# Fitting a minibinder to a charged and oily patch on an Acetobacter dehydrogenase

How does a small helical protein cover a surface that is positively charged at one end and oily at the other? That is the problem posed by this site on a short-chain dehydrogenase/reductase (SDR) from Acetobacter. Lysine and arginine side chains, comfortable in water, lie next to aromatic rings and a strip of valines and leucine, and a binder has to accommodate them all.

Target sequence: MKNFPGDALFCLDGKGKNVSSEASGRDILRSVLITGATGGIGAELASYYATPGRTLILWGRNAQRLTQLATECCAKGAVVHTRQVDLCDGAAALAAFEEDDATHKPDCVVLGAGLSDIQSLEDRTEDPQKVLQLGLVNYATPVTLATAAAKSMAERNGGHIALIGSVAGFYEMPFSAAYSSSKSGLAFFAKAAGLAWQQYGVKLTLIVPGFVDTPMSQRLEGPRPFLVPAKKAARVIVRAIARGQREYIFPWPFRVLRVVERLLPQKLREYILLRLAVGQKER

Starting minibinder, 86 residues: GDDEDEEDAEEAEQEALFFRFTFLIARMIRQGKHGAEAIAYVIQGLIYAIKILIGIATGLLSKEERKANREAFRDFLDKFEDYVNQ

Predicted complex (target, then binder):
Amino acid sequence: MKNFPGDALFCLDGKGKNVSSEASGRDILRSVLITGATGGIGAELASYYATPGRTLILWGRNAQRLTQLATECCAKGAVVHTRQVDLCDGAAALAAFEEDDATHKPDCVVLGAGLSDIQSLEDRTEDPQKVLQLGLVNYATPVTLATAAAKSMAERNGGHIALIGSVAGFYEMPFSAAYSSSKSGLAFFAKAAGLAWQQYGVKLTLIVPGFVDTPMSQRLEGPRPFLVPAKKAARVIVRAIARGQREYIFPWPFRVLRVVERLLPQKLREYILLRLAVGQKER
Amino acid sequence: GDDEDEEDAEEAEQEALFFRFTFLIARMIRQGKHGAEAIAYVIQGLIYAIKILIGIATGLLSKEERKANREAFRDFLDKFEDYVNQ
């Protein structure tokens, strides 16, 4: 069992309550838990949610980046708690979630942690240890935490849960089979669980990004069509969650592509996928 | 802000134009329209769609140029729809 660093409070707690902000006419989220908060999308989500009267529970692996992010969110008036968590350890992550849930009662949980990987051109297969790691971090732990959040929210008159998928989860990516399959599994889980949980007021949103401008995507050598700035990605994700959308694909060309590709014969689909595969080196 | 709202509205219009084109092609096929005229409409529509996609991908077009491309595509789609409705 891994040791958890525990929950840490980083900011001035004036009153810690919402002063009744009804700007949009929607329910006001009081307590938001974000996994992968130190990642590019996660950090921008935390920043976007950081307002007076809101509590943020920020999970990440990098303690220094968590502290910096917490300071920035506190400066915007949020009450911020941090937790350093290794999502490869699903049992420890579940225990940490139960502790934070009991303490902070989040009405919104964003499961944004993820890893990516692509097979090296010099290798005949993906690395088995990376394959295992991707399955744990991208699928097993997120769906475990989503289920725990849903169980608790169902007892509290509902809430919002967001899973961060990828357009890669819609396609059989030959040199990223572990990554694309983990995101495909997440998408399938979201469809099934979303249907099952809606009767309890639990709104599960699958976010399906294309390319977002983050340090990880900047390392790709191939094209990054329709690249979305991370701040814009955060804005559209927050809107999709607030609307309770079951699935939100962005930017829009990927929504159109999703419809068009369903008309393709299987062999042509496979040919196109091989030609579009992202390579880190010359192919 | 107002700039973000304008950007969102532009993207919504772009998306609507592309779906309209997709559905018009589907309707044309369902009606059994084939041959050189049908192919010409599809090719012309693809040219307009590609111009919009290139504008998005490169970021090199002015606001007015992007608007002109959208208007040209809409005008084309009106003609294409008339053909499909014959």

All structures and binding changes here are predictions from a computational model, not experimental observations. Each mutant is made from the best design so far and compared with it, and every mutation is in the binder.

## F19L

F19, on the binder's first helix, rests against the target's V256 and V259. Replacing it with leucine is predicted to improve binding, and F19L is carried forward.

L19 touches the same valines, while a separate contact between binder I56 and target F226 drops away. The contacts alone do not explain the gain, though a smaller, branched side chain may fit the valines more comfortably than a flat ring.

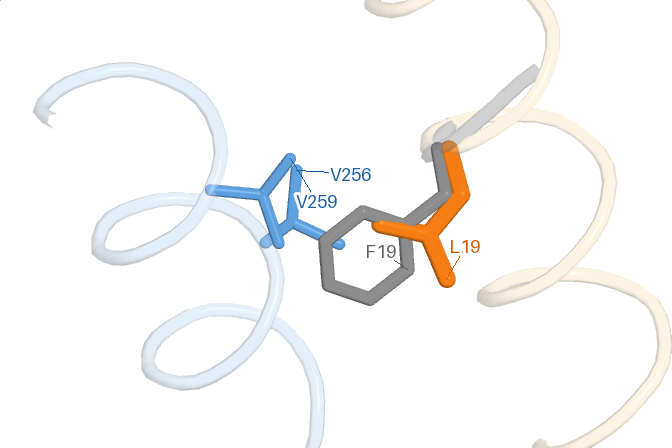
F19L beside target V256 and V259, with the old binder laid onto the new pose, the old side chain in gray, the new in orange and target residues in blue. Dashes in these pictures mark polar contacts in a single prediction; the text goes by what most predictions agree on, which may be fewer bonds.

## I43K

Binder I43 lies on the second helix and has no lasting contact with the target. A lysine here brings a predicted gain, making this the best design so far.

K43 only grazes the target's Y271, which is too little to account for the result. One possibility is that a position largely outside the interface is better served by a charged side chain than an oily one.

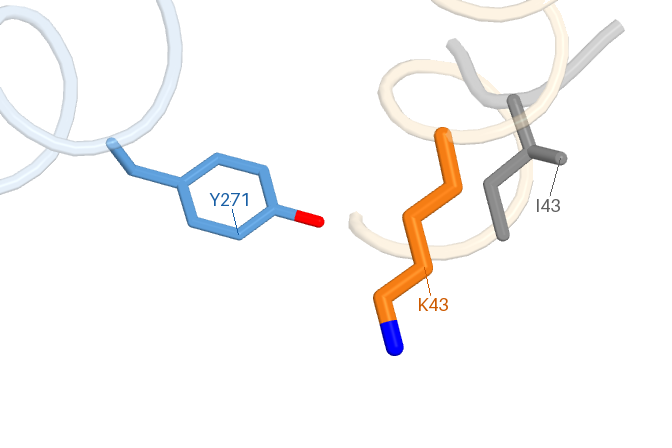
The I43K mutation, shown with target Y271.

## T22Y/F23Y

Two neighbors on the first helix both become tyrosine. T22 lies against target V259, V260 and L264, and F23 against V259 and L263. The mutant is predicted to bind worse and is set aside.

Y22 touches target V259, V260 and L263, while Y23 keeps only V259. Farther along, binder I25 loses target L264 and binder I29 loses target P265. The added bulk may nudge this end of the helix off the oily strip, but the effects of the two mutations cannot be separated.

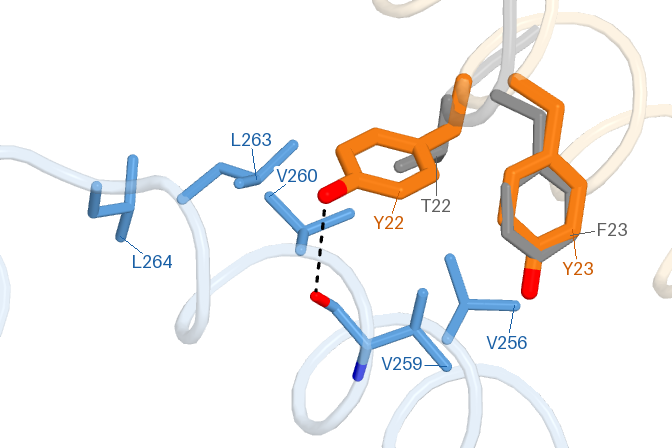
T22Y/F23Y with target V256, V259, V260, L263 and L264.

## T58Y

T58, on the binder's second helix, makes only glancing contact with the target's R283. Tyrosine in its place gives a large predicted loss, so threonine stays.

The model cannot place this mutant on the target with confidence, leaving no new contacts to interpret. Perhaps the ring needs more room than this position offers.

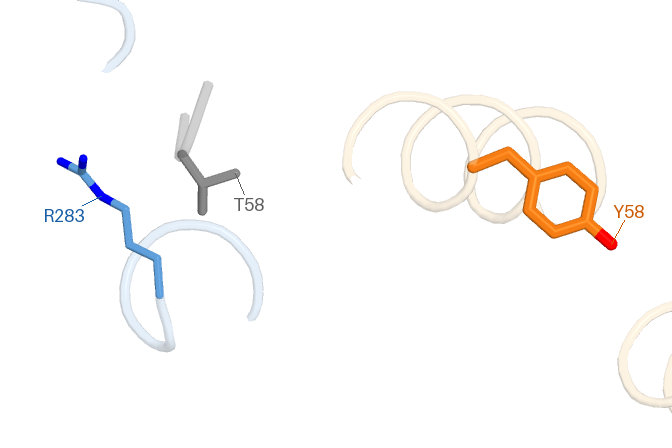
T58Y near target R283, with the mutant laid onto the earlier design's pose.

## L53P

Here proline replaces L53, a second-helix residue that leans on target F226 and L276. The mutation is predicted to impair binding severely and is not kept.

No reliable bound arrangement emerges. Proline lacks the backbone hydrogen-bond donor that a helix relies on, and it cannot reproduce leucine's shape, so it plausibly disturbs both the helix and its fit against the target.

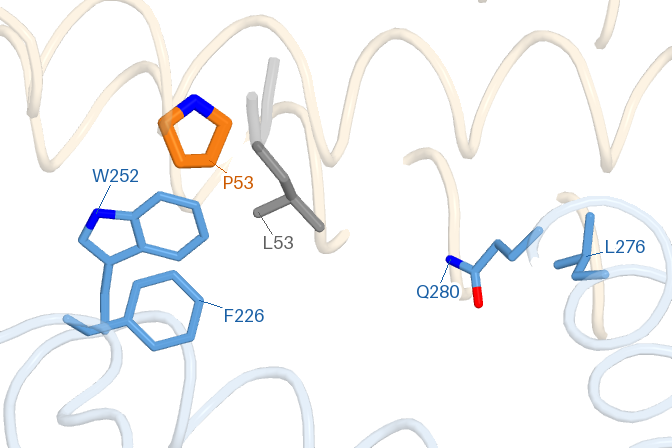
L53P with target F226, W252, L276 and Q280.

## E6D

E6, near the start of the binder's first helix, has no regular partner on the target. Shortening it to aspartate leaves predicted binding about the same, and the design keeps E6.

D6 makes no lasting contact either. With the charge preserved and the side chain clear of the target, there is probably little for the interface to register.

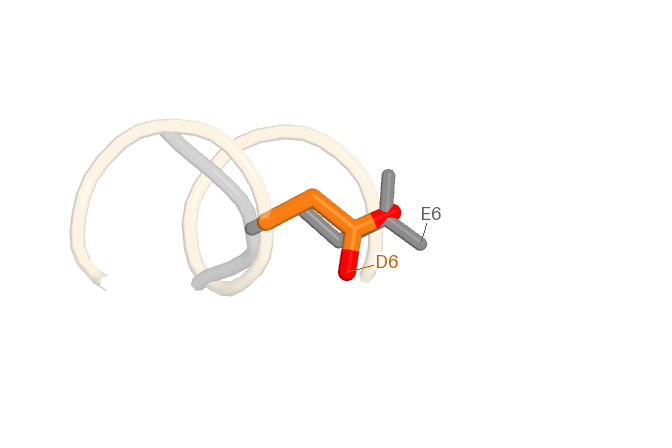
E6D, with no target residue near enough to be drawn.

## E15M/L53Y

This mutant alters both helices. Binder E15 forms a salt bridge with target R255 and touches W252, while binder L53 sits against target F226 and L276. The pair is predicted to bind far worse, and neither mutation is retained.

The modelled complex is too uncertain to read. Methionine cannot supply the charge for a salt bridge, and tyrosine puts a broad ring with a polar tip where leucine fitted. Either change, or both, could be responsible.

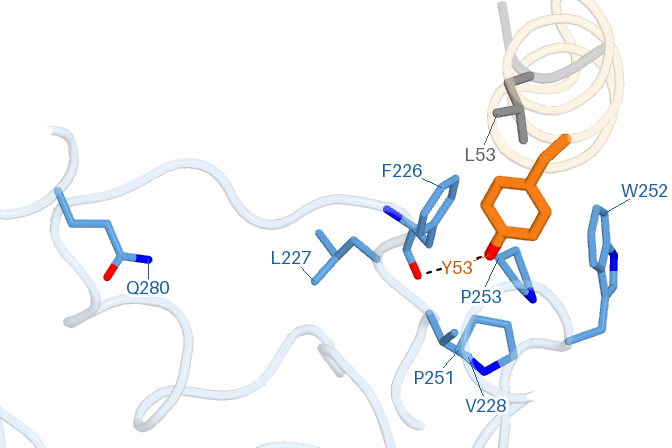
The L53Y mutation of this pair, with target F226, L227, V228, P251, W252, P253 and Q280.

## I29N

I29, farther along the binder's first helix, touches the target's P265. With asparagine there, predicted binding is essentially unchanged, and the best design so far stands.

N29 has no persistent contact with the target. Since the contact with P265 disappears at no evident cost, it is probably a peripheral one that contributes little.

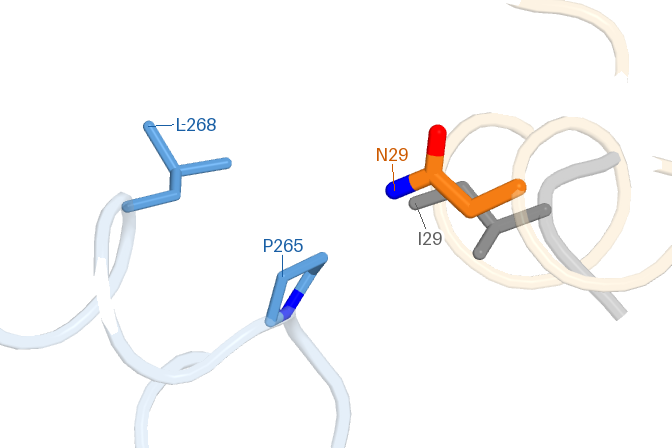
I29N alongside target P265 and L268.

## I56F

In the best design so far, I56 on the second helix just brushes the target's W252. Phenylalanine is predicted to bind better, and I56F joins F19L and I43K.

F56 reaches target F226, P251, W252 and P253. Binder I52 and L53 now meet target W252 as well, and binder E7 adds a salt bridge to target R235. Aromatic rings associate well with other aromatics and with proline, so the larger side chain likely fills a space that isoleucine left open and helps its neighbors settle in.

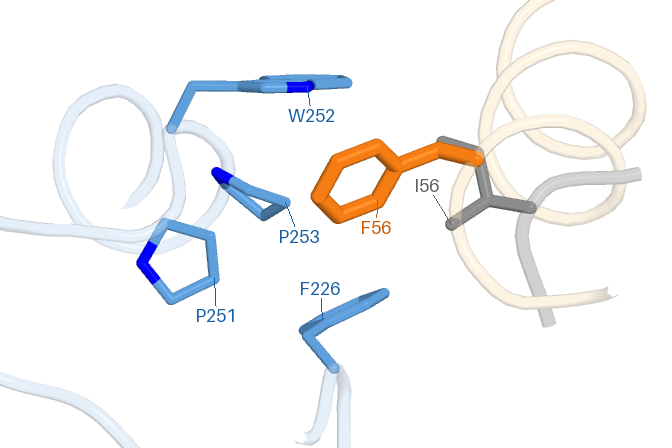
I56F among target F226, P251, W252 and P253.

## I50A

Binder I50, on the second helix, does not consistently touch the target. Trimming it to alanine produces no clear predicted change, so this mutant is not adopted.

A50 makes a faint contact with target L276, and binder L53 picks up target P253. The bulk of isoleucine appears unnecessary here.

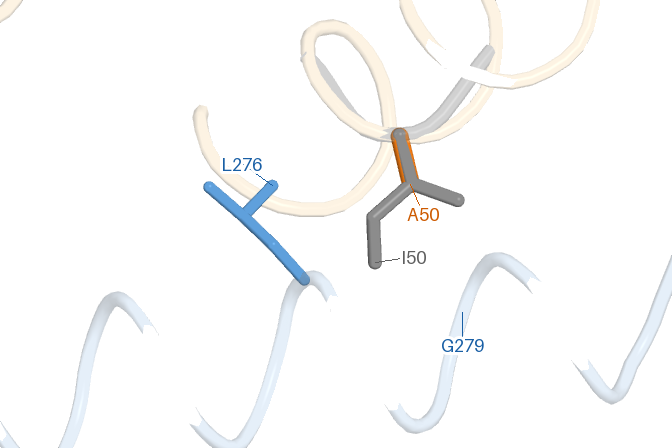
I50A with target L276 and G279, the old binder laid onto the new pose.

## I47Q/I50A

The same alanine now comes with glutamine at binder position 47, one helical turn away. Neither original isoleucine has a lasting contact with the target. Together the mutations yield a predicted gain, and both are carried forward.

Q47 and A50 also stay clear of the target, and binder L53 again gains target P253. Because I50A alone was neutral and added that same contact, the difference points to I47Q, by itself or in combination with the alanine. Direct contacts do not explain it, although removing unused oily surface may favor the bound arrangement.

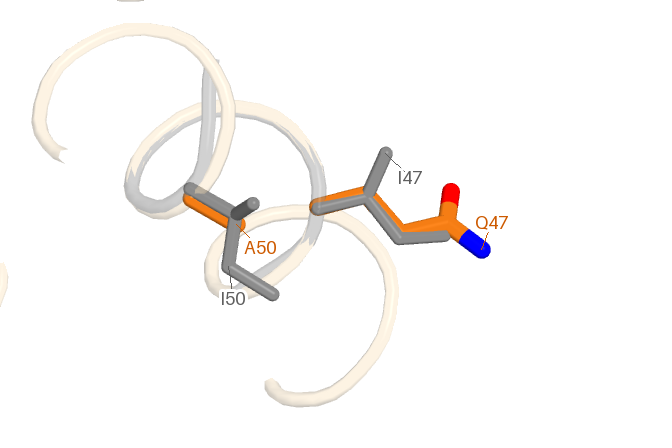
I47Q/I50A, with no target residue close enough to show.

## F18L

F18, on the binder's first helix, lies across target W252 and V256. The leucine mutant is predicted to bind about equally well, and F18 remains.

L18 keeps both partners, which suggests that this position needs hydrophobic surface more than a ring in particular. Elsewhere, binder K43 comes near the similarly charged target R275, with no apparent net penalty.

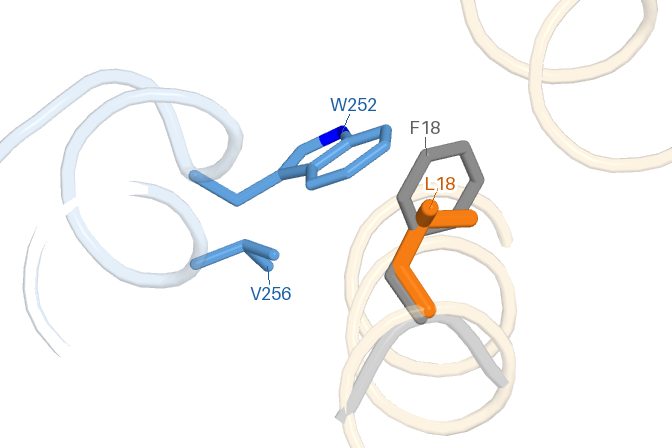
F18L against target W252 and V256, the old binder laid onto the new pose.

## E11Y

Binder E11, on the first helix, pairs its charge with the target's K232 and also rests on W252. Swapping it for tyrosine causes a large predicted loss, and the glutamate is kept.

Y11 still touches target W252 and forms a hydrogen bond with K232, so the partners are the same but the chemistry differs. A neutral hydroxyl is probably a poor substitute for a carboxylate beside this cluster of positive charges.

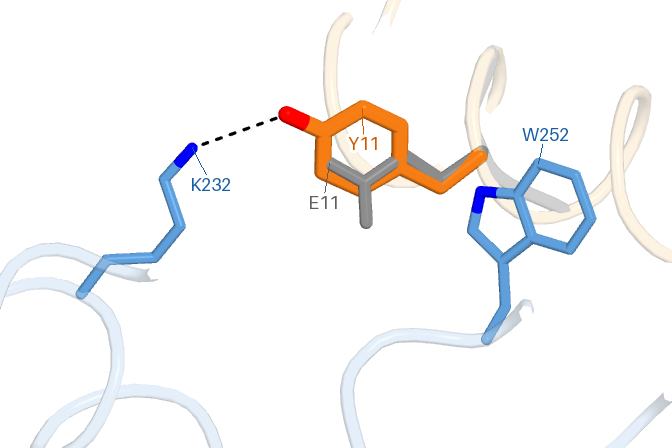
E11Y with target K232 and W252, the old binder laid onto the new pose.

## E4D

Near the binder's N-terminus, E4 lies along the target's R235 and forms a salt bridge with it. Aspartate makes little difference to predicted binding, so E4 stays.

D4 preserves both the close contact and the salt bridge. Arginine is long and flexible, and can presumably adjust to an acid that is one carbon shorter.

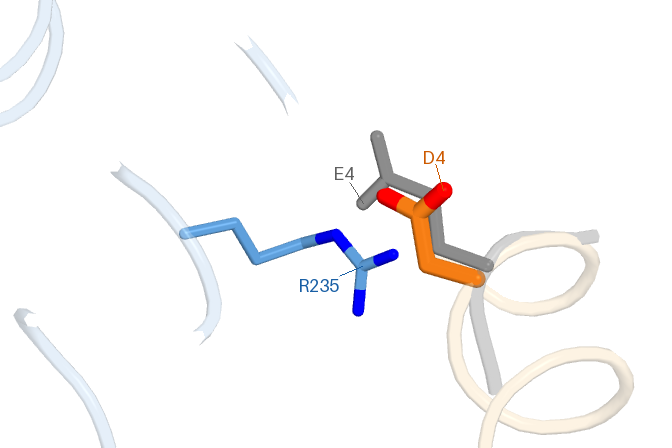
E4D next to target R235.

## A57E

The small A57, on the binder's second helix, touches F226 in a target loop. Predicted binding holds level when it becomes glutamate, and the mutation is not taken up.

E57 still touches target F226 and adds a hydrogen bond to its backbone. That bond may only repay the cost of drawing a charged group partly out of water.

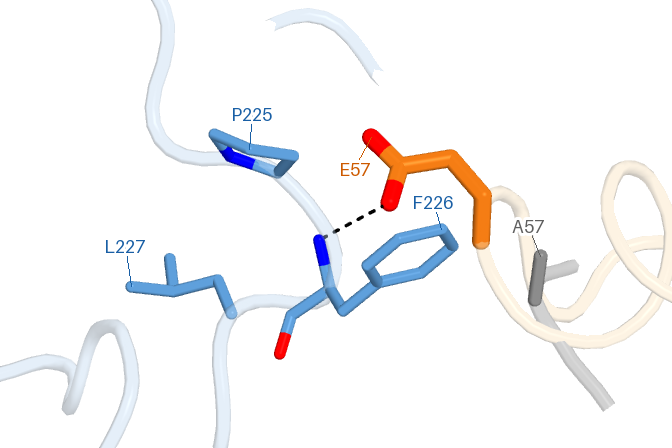
A57E beside target P225, F226 and L227.

## E4N/Q14I

Both of these mutations fall on the first helix. E4 forms its salt bridge with target R235, while Q14 lies against target W252 and hydrogen-bonds to it. The combination is predicted to impair binding greatly and is dropped.

N4 and I14 still touch their respective partners, but the salt bridge and hydrogen bond are gone. Binder E7 also loses its salt bridge to target R235, and binder I52 and L53 lose target W252 and P253, respectively. The missing polar interactions may have held the whole binder in register, though neither mutation can be blamed alone.

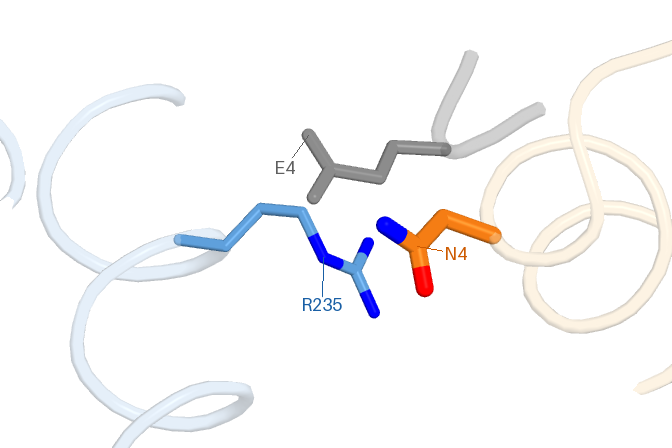
The E4N mutation of this pair, with target R235.

## L53F

In the best design so far, binder L53 nestles against target F226, W252 and P253. With phenylalanine in its place, the design is predicted to bind far worse, and leucine is retained.

F53 touches only target F226. Binder I52 loses target W252, while binder A26 gains a contact with target L263. The ring probably cannot sit where the branched leucine does. Together with the proline mutant and the pair containing tyrosine, this suggests that position 53 depends on shape as well as hydrophobicity.

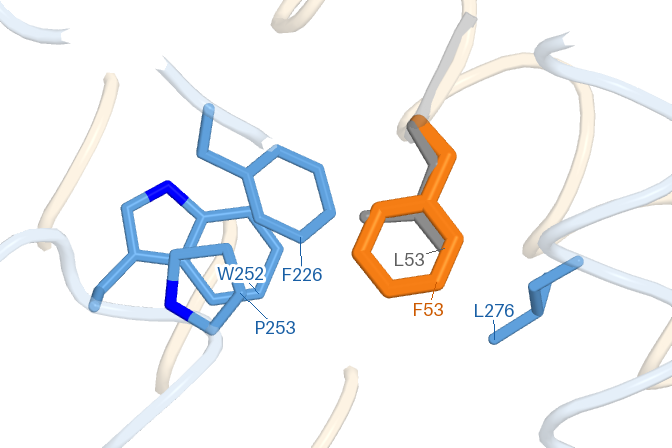
L53F with target F226, W252, P253 and L276, the old binder laid onto the new pose.

## The best design: F19L/I43K/I47Q/I50A/I56F

Final sequence: GDDEDEEDAEEAEQEALFLRFTFLIARMIRQGKHGAEAIAYVKQGLQYAAKILIGFATGLLSKEERKANREAFRDFLDKFEDYVNQ

This design is predicted to bind far better than the starting one, and its interface is modelled with confidence.

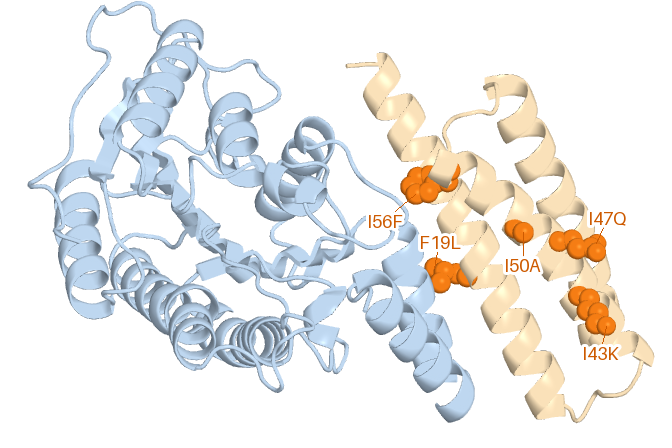
The whole final complex, with the target in pale blue, the binder in pale orange and side chains that differ from the start as orange spheres.

## What this target wants from a binder

At the charged end, the predictions favor acids along the first helix: binder E4, E7, D8, E11 and E15 face target K232, R235, R239 and R255. Either acid serves at position 4, but every mutant that removes one of these charges shows a large predicted loss, although only E11Y tests that alone. Binder Q14 adds a hydrogen bond to target W252 that seems worth preserving.

Around target F226, P251, W252 and P253, the predictions favor phenylalanine at binder position 56 and leucine at 53, supported by I52 and A57. Along the strip from target V256 to L263, they favor phenylalanine or leucine at binder position 18, leucine at 19, and T22 with F23. Away from the main contacts, they prefer lysine at 43 and the Q47/A50 pair to the original isoleucines.

The changes to avoid, by these predictions, are neutralizing the acidic face, putting proline or an aromatic ring at binder position 53, and introducing tyrosine at 58 or at 22 and 23 together.